Scientist: The target is a Bet_v_1 domain-containing protein from rosids: MAQSSLCGNLQVEIETKAPAGKLHEAFCKAYDIPKACPEKVKSVDLQEGEWGTVGSITTWTYLIEGKPEICKMMTEAVDYDNKSQTFKTIGGDILKYYKSFKYSMKVIPKDEGSLLHISLEYEKLNNEVPDPNSMLDLVTSSCKDVDTYLTRA

The starting design is a 93-residue minibinder: SLVDELVERLFEEFEPSVDSLFEAFEEIIEEGDFDDEDAEELFYEVFEAYASVRSARGLNDPDLTSEERQAVRREVIKEVLEELLELLEARRQ

The two are predicted to dock like this:
């Protein structure tokens, strides 16, 4: 069962104040993330395609535990009606340790605010690679910053 | 100039992006015989320079066309490479 131990996921649910559509759009079209989260996400650059569309490629620079890292993300899926999205990592530092890495989100509207469900799905290169808790922490913290940005601007 | 030659190499191999810039920079640092602490500091400084320059030049403006975005990106990379060369010259002392 060594192959099954290499595949994993981590999930988090975050209660947010922003309306679901704004929250979903901010992550899908990503260009304001560095403004919302300037201490963690330093740049998001559209390399290919259009913002927030399937097949688009963005390059992200960010600090994880104080260390600069880069990733290249392809938009694998987006559904604006159901407020979901998947980014597939196609390059960058995390692929030094993982064979595959995907970020999925779904925003569920609530009577007030939203519930943001985040999933990291991955396959490790070997069984010595730890689960990506530092990335989950970065994503969680960034989502909270974006929520604050959208509700205070 | 050396900066112009580096920019042309980056554009020939890949569409210019921050990952291509850092790959080129990593090679330069490895050839320059910097110790680990100096190399890490230089990476961080170039990382911050990229973030600052791209913001100042509006690279994330969603209203840019693809052609405009590529032109701005080339200018951002060129400016960051010029800053890198200044940082490297200052550290040769």
């Amino acid at each position: 069962m060594a192959q099954s131990s290499l595949c994993g996921n981590l999930q988090v649910e975050i209660e947010t104040k922003a309306p679901a559509g704004k929250l979903h759009e901010a992550f899908c079209k990503a260009y304001d993330i560095p403004k919302a989260c300037p201490e963690k996400v330093k740049s998001v650059d559209l390399q290919e395609g259009e913002w927030g569309t399937v097949g688009s490629i963005t390059t992200w620079t960010y600090l994880i535990e104080g260390k600069p890292e880069i990733c290249k993300m392809m938009t694998e899926a987006v559904d604006y009606d159901n407020k979901s999205q998947t980014f597939k990592t196609i390059g960058g530092d995390i692929l030094k340790y993982y064979k595959s890495f995907k970020y999925s989100m779904k925003v569920i509207p609530k009577d007030e605010g939203s519930l943001l469900h985040i999933s990291l799905e991955y396959e490790k290169l070997n069984n010595e690679v730890p689960d990506p808790n530092s990335m989950l922490d970065l994503v969680t913290s960034s989502c909270k910053d974006v929520d604050t940005y959208l509700t205070r601007a | 100039s050396l900066v112009d030659e580096l920019v042309e190499r980056l554009f020939e191999e890949f569409e210019p992006s921050v990952d291509s810039l850092f790959e080129a920079f990593e090679e330069i640092i490895e050839e320059g015989d910097f110790d680990d602490e100096d190399a890490e500091e230089l990476f961080y400084e170039v990382f911050e320079a990229y973030a600052s320059v791209r913001s100042a030049r509006g690279l994330n403006d969603p209203d840019l066309t693809s052609e405009e975005r590529q032109a701005v990106r080339r200018e951002v990379i060129k400016e960051v490479l010029e800053e890198l060369l200044e940082l490297l010259e200052a550290r040769r002392q």

Where do they meet?

Colleague: The structures and effects here are all computed, and none is confirmed by experiment. The binder's helices lie against the target's strands. Binder V18, F22, Y44 and F47 cover a patch that includes target T59, T61, L63, P68 and I70. Beside it, binder helices 3 and 4 meet a more polar stretch, target K42 to Q47, and a binder loop reaches target Y31.

Scientist: What does F47Q/N60Y do to the binder?

Colleague: That mutant is predicted to bind far worse. F47, on helix 3, rests against target K42, T61, P68 and E69, while loop residue N60 hydrogen-bonds to the backbone of target Y31 and V44. Losing the ring or the small amide could be costly, but the mutant has no reliable placement to tell us which.

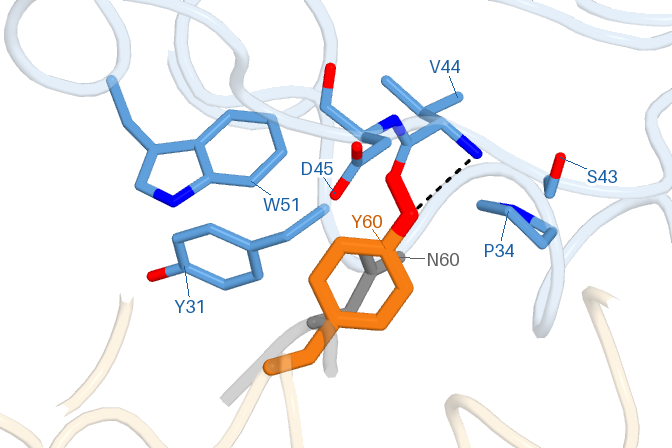
Binder N60Y near target Y31, V44 and W51, with the old side chain gray, the new one orange and target residues blue. Dashes in these pictures mark polar contacts in a single prediction; the text goes by what most predictions agree on, which may be fewer bonds.

Scientist: Back on the starting design, what about E48A/Y50E?

Colleague: It is predicted to weaken binding greatly. On helix 3, E48 forms a salt bridge with target K42, and Y50 lies against target S43 and D45, hydrogen-bonding to the latter. Alanine cannot keep the bridge, and glutamate would put a negative charge near D45. Both explanations are inferences, since the mutant's position is uncertain.

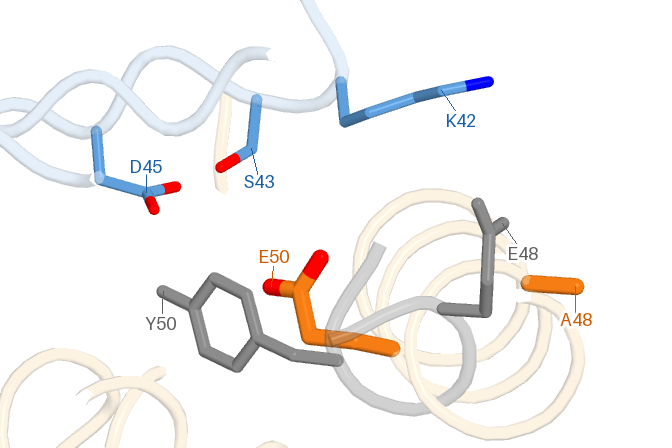
Binder E48A/Y50E beside target K42, S43 and D45.

Scientist: And V18Y alone?

Colleague: Binding is predicted to be much worse. V18, on helix 2, nestles against target T59 and I70. No dependable arrangement emerges with tyrosine, which suggests that a large ring does not fit where the compact valine sits.

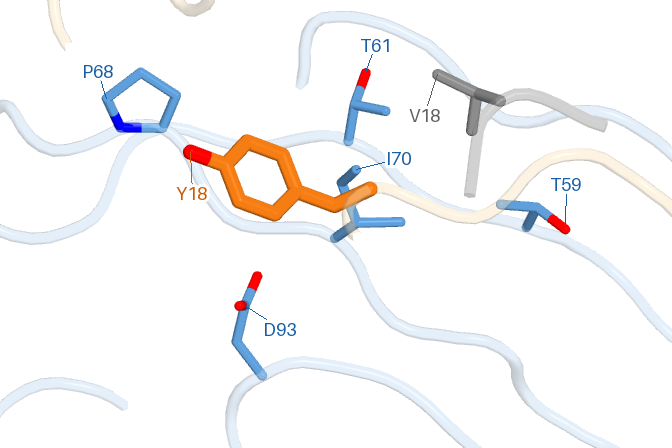
Binder V18Y, overlaid on the earlier design's pose, near target T59, T61 and I70.

Scientist: How does D19L/Y50F fare?

Colleague: This one is predicted to bind better, and it becomes the best design so far. On helix 2, D19 gives up a salt bridge with target K72, and leucine instead contacts target I70, K72, G91 and G92. F50 still lies against target S43 and D45, without tyrosine's hydrogen bond. Binder S17 also gains contact with target Q47, as does the V18 backbone through a hydrogen bond. Leucine plausibly suits the isoleucine and the lysine's hydrocarbon stem, though either substitution could supply the gain.

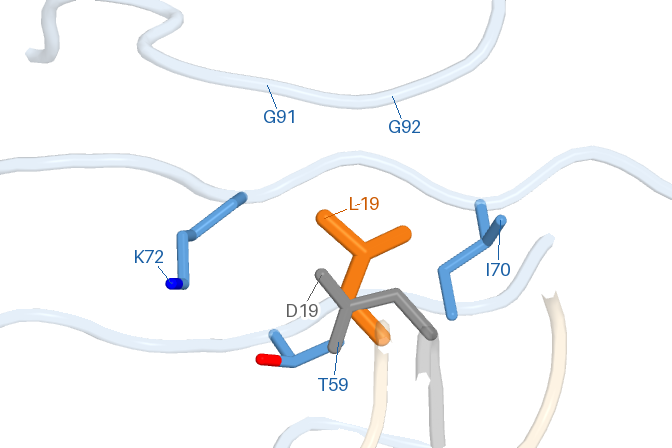
Binder D19L among target I70, K72, G91 and G92.

Scientist: With those two kept, what does F47N/P62F do?

Colleague: It is predicted to impair binding severely. F47 covers target T61, P68 and E69, and loop residue P62 leans on target Y31. Asparagine removes a broad nonpolar surface, while replacing proline may loosen the loop. The mutant cannot be placed reliably, so the cause stays open.

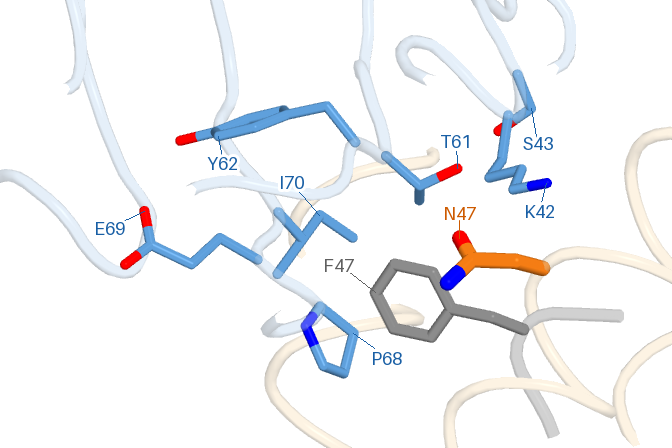
Binder F47N, overlaid on the earlier design's pose, near target T61, P68 and E69.

Scientist: What happens with V18W/N60V?

Colleague: The pair is predicted to bind far worse, with no trustworthy docked structure. Beforehand, V18 touches target D45 and T59, while N60 only grazes target Y31. Crowding by tryptophan would agree with V18Y, although the loop substitution may contribute.

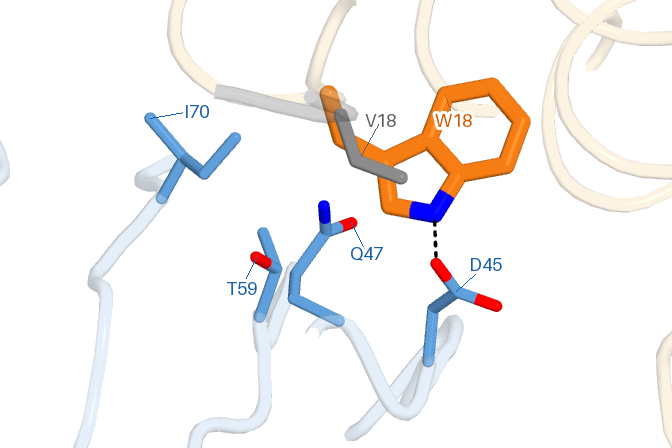
Binder V18W beside target D45, Q47, T59 and I70.

Scientist: Suppose we take E48Q/F50Q?

Colleague: That is predicted to weaken binding. The salt bridge from E48 to target K42 dwindles to a faint contact. Q50 hydrogen-bonds to target S43 and T61, replacing the ring's packing against S43 and D45. Elsewhere, binder R73 gains a salt bridge with target D45, but helix 2 loses contacts with target Q47, T61 and G91. The new polar bonds apparently do not repay the losses.

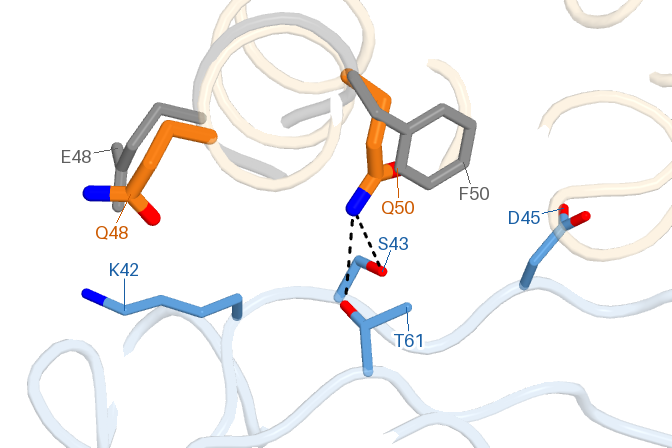
Binder E48Q/F50Q with target K42, S43, D45 and T61.

Scientist: What about R54L/P62W?

Colleague: Much worse binding is predicted. R54, on helix 3, forms a salt bridge with target D45 and a hydrogen bond to the target V44 backbone, neither of which leucine's side chain can make. Tryptophan also puts a bulky ring where P62 meets target Y31. Without a credible placement, I cannot separate the effects.

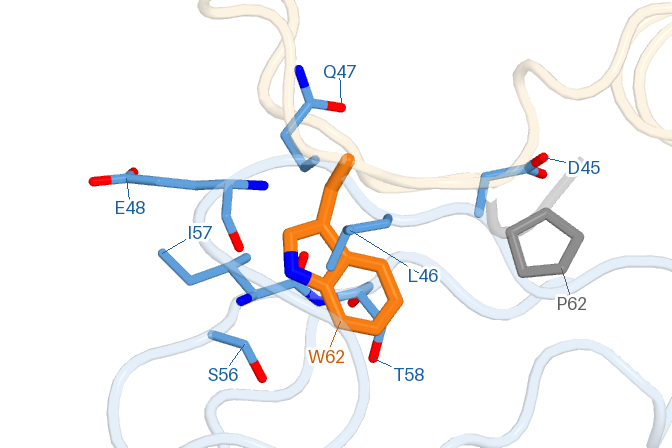
Binder P62W, overlaid on the earlier design's pose, near target D45, L46 and Q47.

Scientist: And R54W by itself?

Colleague: It is predicted to improve binding, so it joins D19L/Y50F in the best design so far. Tryptophan gives up arginine's salt bridge and backbone hydrogen bond, and settles against target P34, S43 and V44. Binder R73 now pairs with target D45, although binder F22 and F50 lose some packing. The broad ring probably suits this surface, with another arginine available to balance the acid.

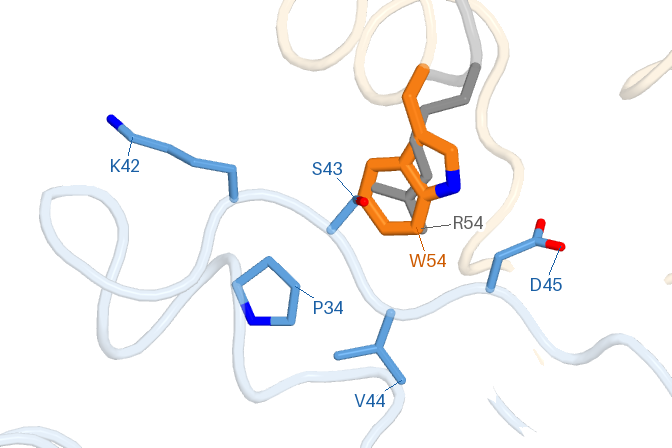
Binder R54W beside target P34, S43, V44 and D45.

Scientist: From there, what does L19Y/R69Q give?

Colleague: A mutant predicted to bind far worse. Y19 keeps leucine's partners, adds target T59 and hydrogen-bonds to the target G92 backbone. However, Q69 on helix 4 loses arginine's contact with target L46, binder E48 loses its bridge to target K42, and W54 leaves target P34. Binder E26 also approaches the like-charged target D93. Extra contacts at one position can accompany a poorer interface overall.

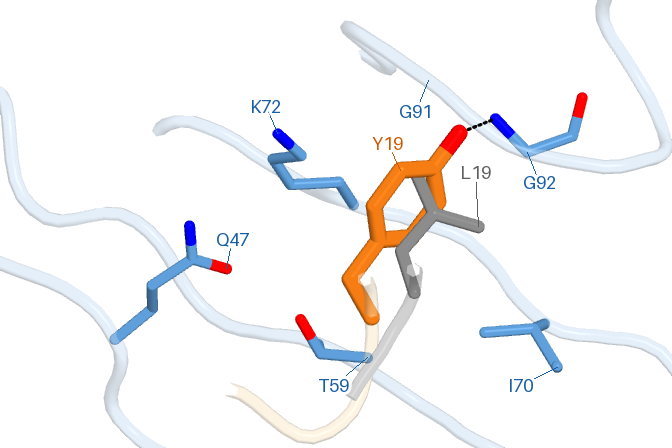
Binder L19Y among target T59, I70, K72 and G92.

Scientist: How about E26D/Y44F?

Colleague: Predicted binding is about the same, and the pair is not kept. E26, on helix 2, only brushes target K96, and aspartate has no stable partner. On helix 3, F44 retains tyrosine's contact with target P68 but not L63. The bridge from binder E48 to target K42 also disappears, so these contacts seem dispensable here.

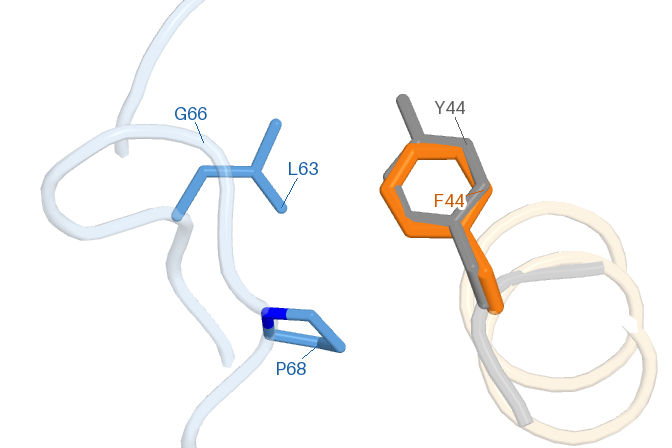
Binder Y44F near target L63, G66 and P68.

Scientist: What comes of E12A/N60Q?

Colleague: It is predicted to leave binding essentially unchanged, so the best design so far stands. Position 12, on helix 1, makes no lasting target contact with either side chain. N60 touches target Y31 and hydrogen-bonds to its backbone, whereas the longer glutamine merely skims target Y31 and W51. That hydrogen bond appears to contribute little.

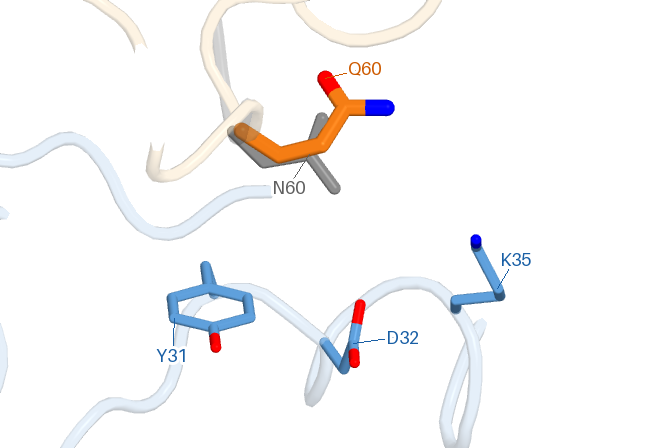
Binder N60Q near target Y31, D32 and K35.

Scientist: And R73N?

Colleague: This substitution is predicted to weaken binding sharply, leaving no convincing bound arrangement. From helix 4, R73 makes the salt bridge with target D45 and hydrogen-bonds to the target L46 backbone. Asparagine is neutral and probably too short to reach, which may matter especially now that position 54 is uncharged.

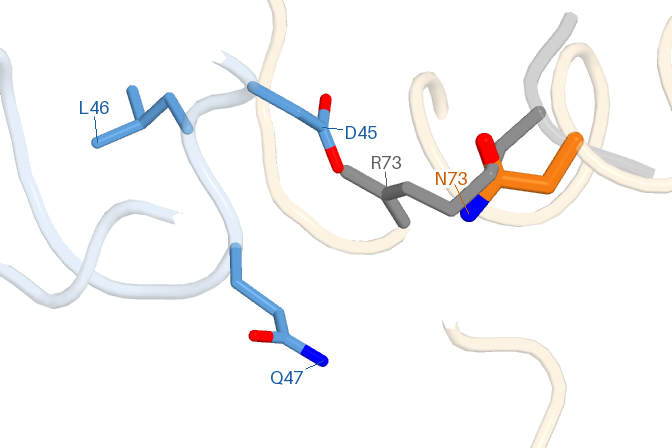
Binder R73N beside target D45, L46 and Q47.

Scientist: What does E12A/E15D do?

Colleague: It is predicted to strengthen binding, and both substitutions are carried forward. A12 still has no stable target partner. Loop residue E15 hardly reaches target Q47, but D15 hydrogen-bonds to it through both backbone and side chain, and binder R73 gains contact with Q47 too. The shorter acid is a plausible cause, though no mutant tests it alone.

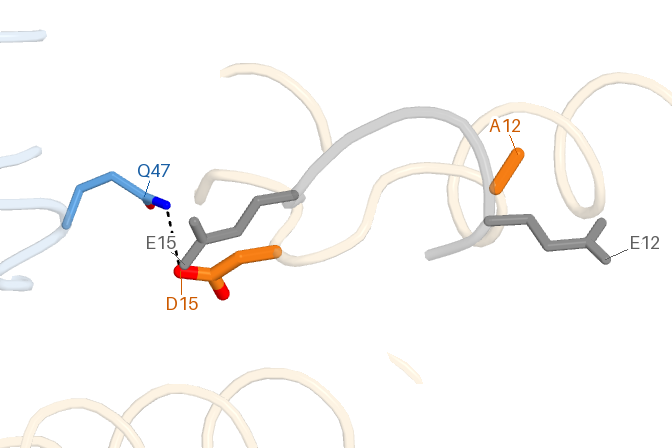
Binder E12A/E15D with target Q47.

Scientist: What about F50M?

Colleague: It is predicted to impair binding heavily. Methionine touches target T61 just as phenylalanine does, so the local contact does not explain it. Elsewhere, binder V18 loses target D45 and T59, and F47 loses target I70. Binder E26 gains a salt bridge with target K96 but nears target D93, and N60 gains a hydrogen bond to the target Y31 backbone. Perhaps the rigid ring keeps neighbouring contacts aligned in a way flexible methionine cannot.

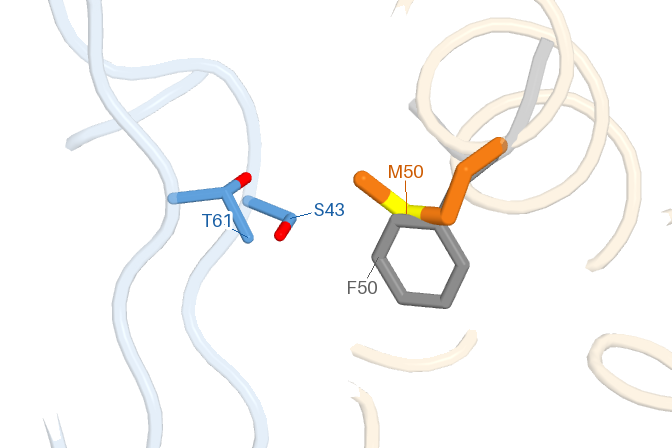
Binder F50M beside target S43 and T61.

Scientist: Which design comes out best overall?

Colleague: The one carrying E12A/E15D/D19L/Y50F/R54W, which is predicted to bind far better than the start, with a confidently modelled interface: SLVDELVERLFAEFDPSVLSLFEAFEEIIEEGDFDDEDAEELFYEVFEAFASVWSARGLNDPDLTSEERQAVRREVIKEVLEELLELLEARRQ

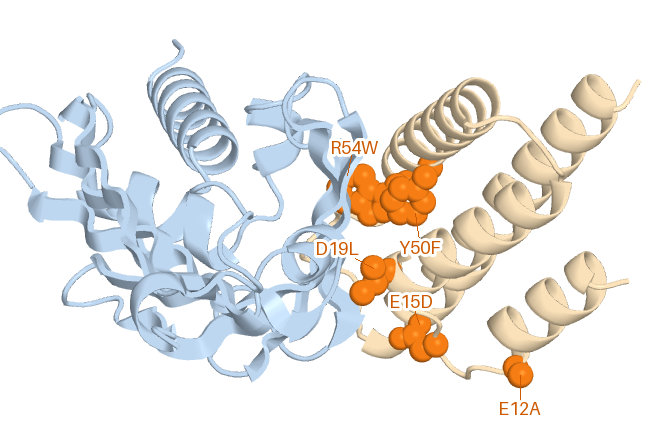
The whole final complex, with the target pale blue, the binder pale orange and side chains that differ from the start as orange spheres.

Scientist: So what does this target want from a binder?

Colleague: The predictions favor nonpolar packing across its strands, with polar partners for target D45 and Q47. Single substitutions give the clearest guidance for the binder: compact valine at 18, an aromatic ring at 50, tryptophan at 54 against target P34, S43 and V44, and arginine at 73 reaching target D45.

Paired substitutions suggest, less firmly, leucine at 19 beside target I70, phenylalanine at 47 over target T61 and P68, and aspartate at 15 for target Q47. They also argue for keeping binder P62 and R69, while positions 12, 26, 44 and 60 seem to tolerate the mild changes tried.

The predictions disfavor large rings at 18, flexible or polar replacements for the ring at 50, a short neutral side chain at 73 and, probably, amides at 47.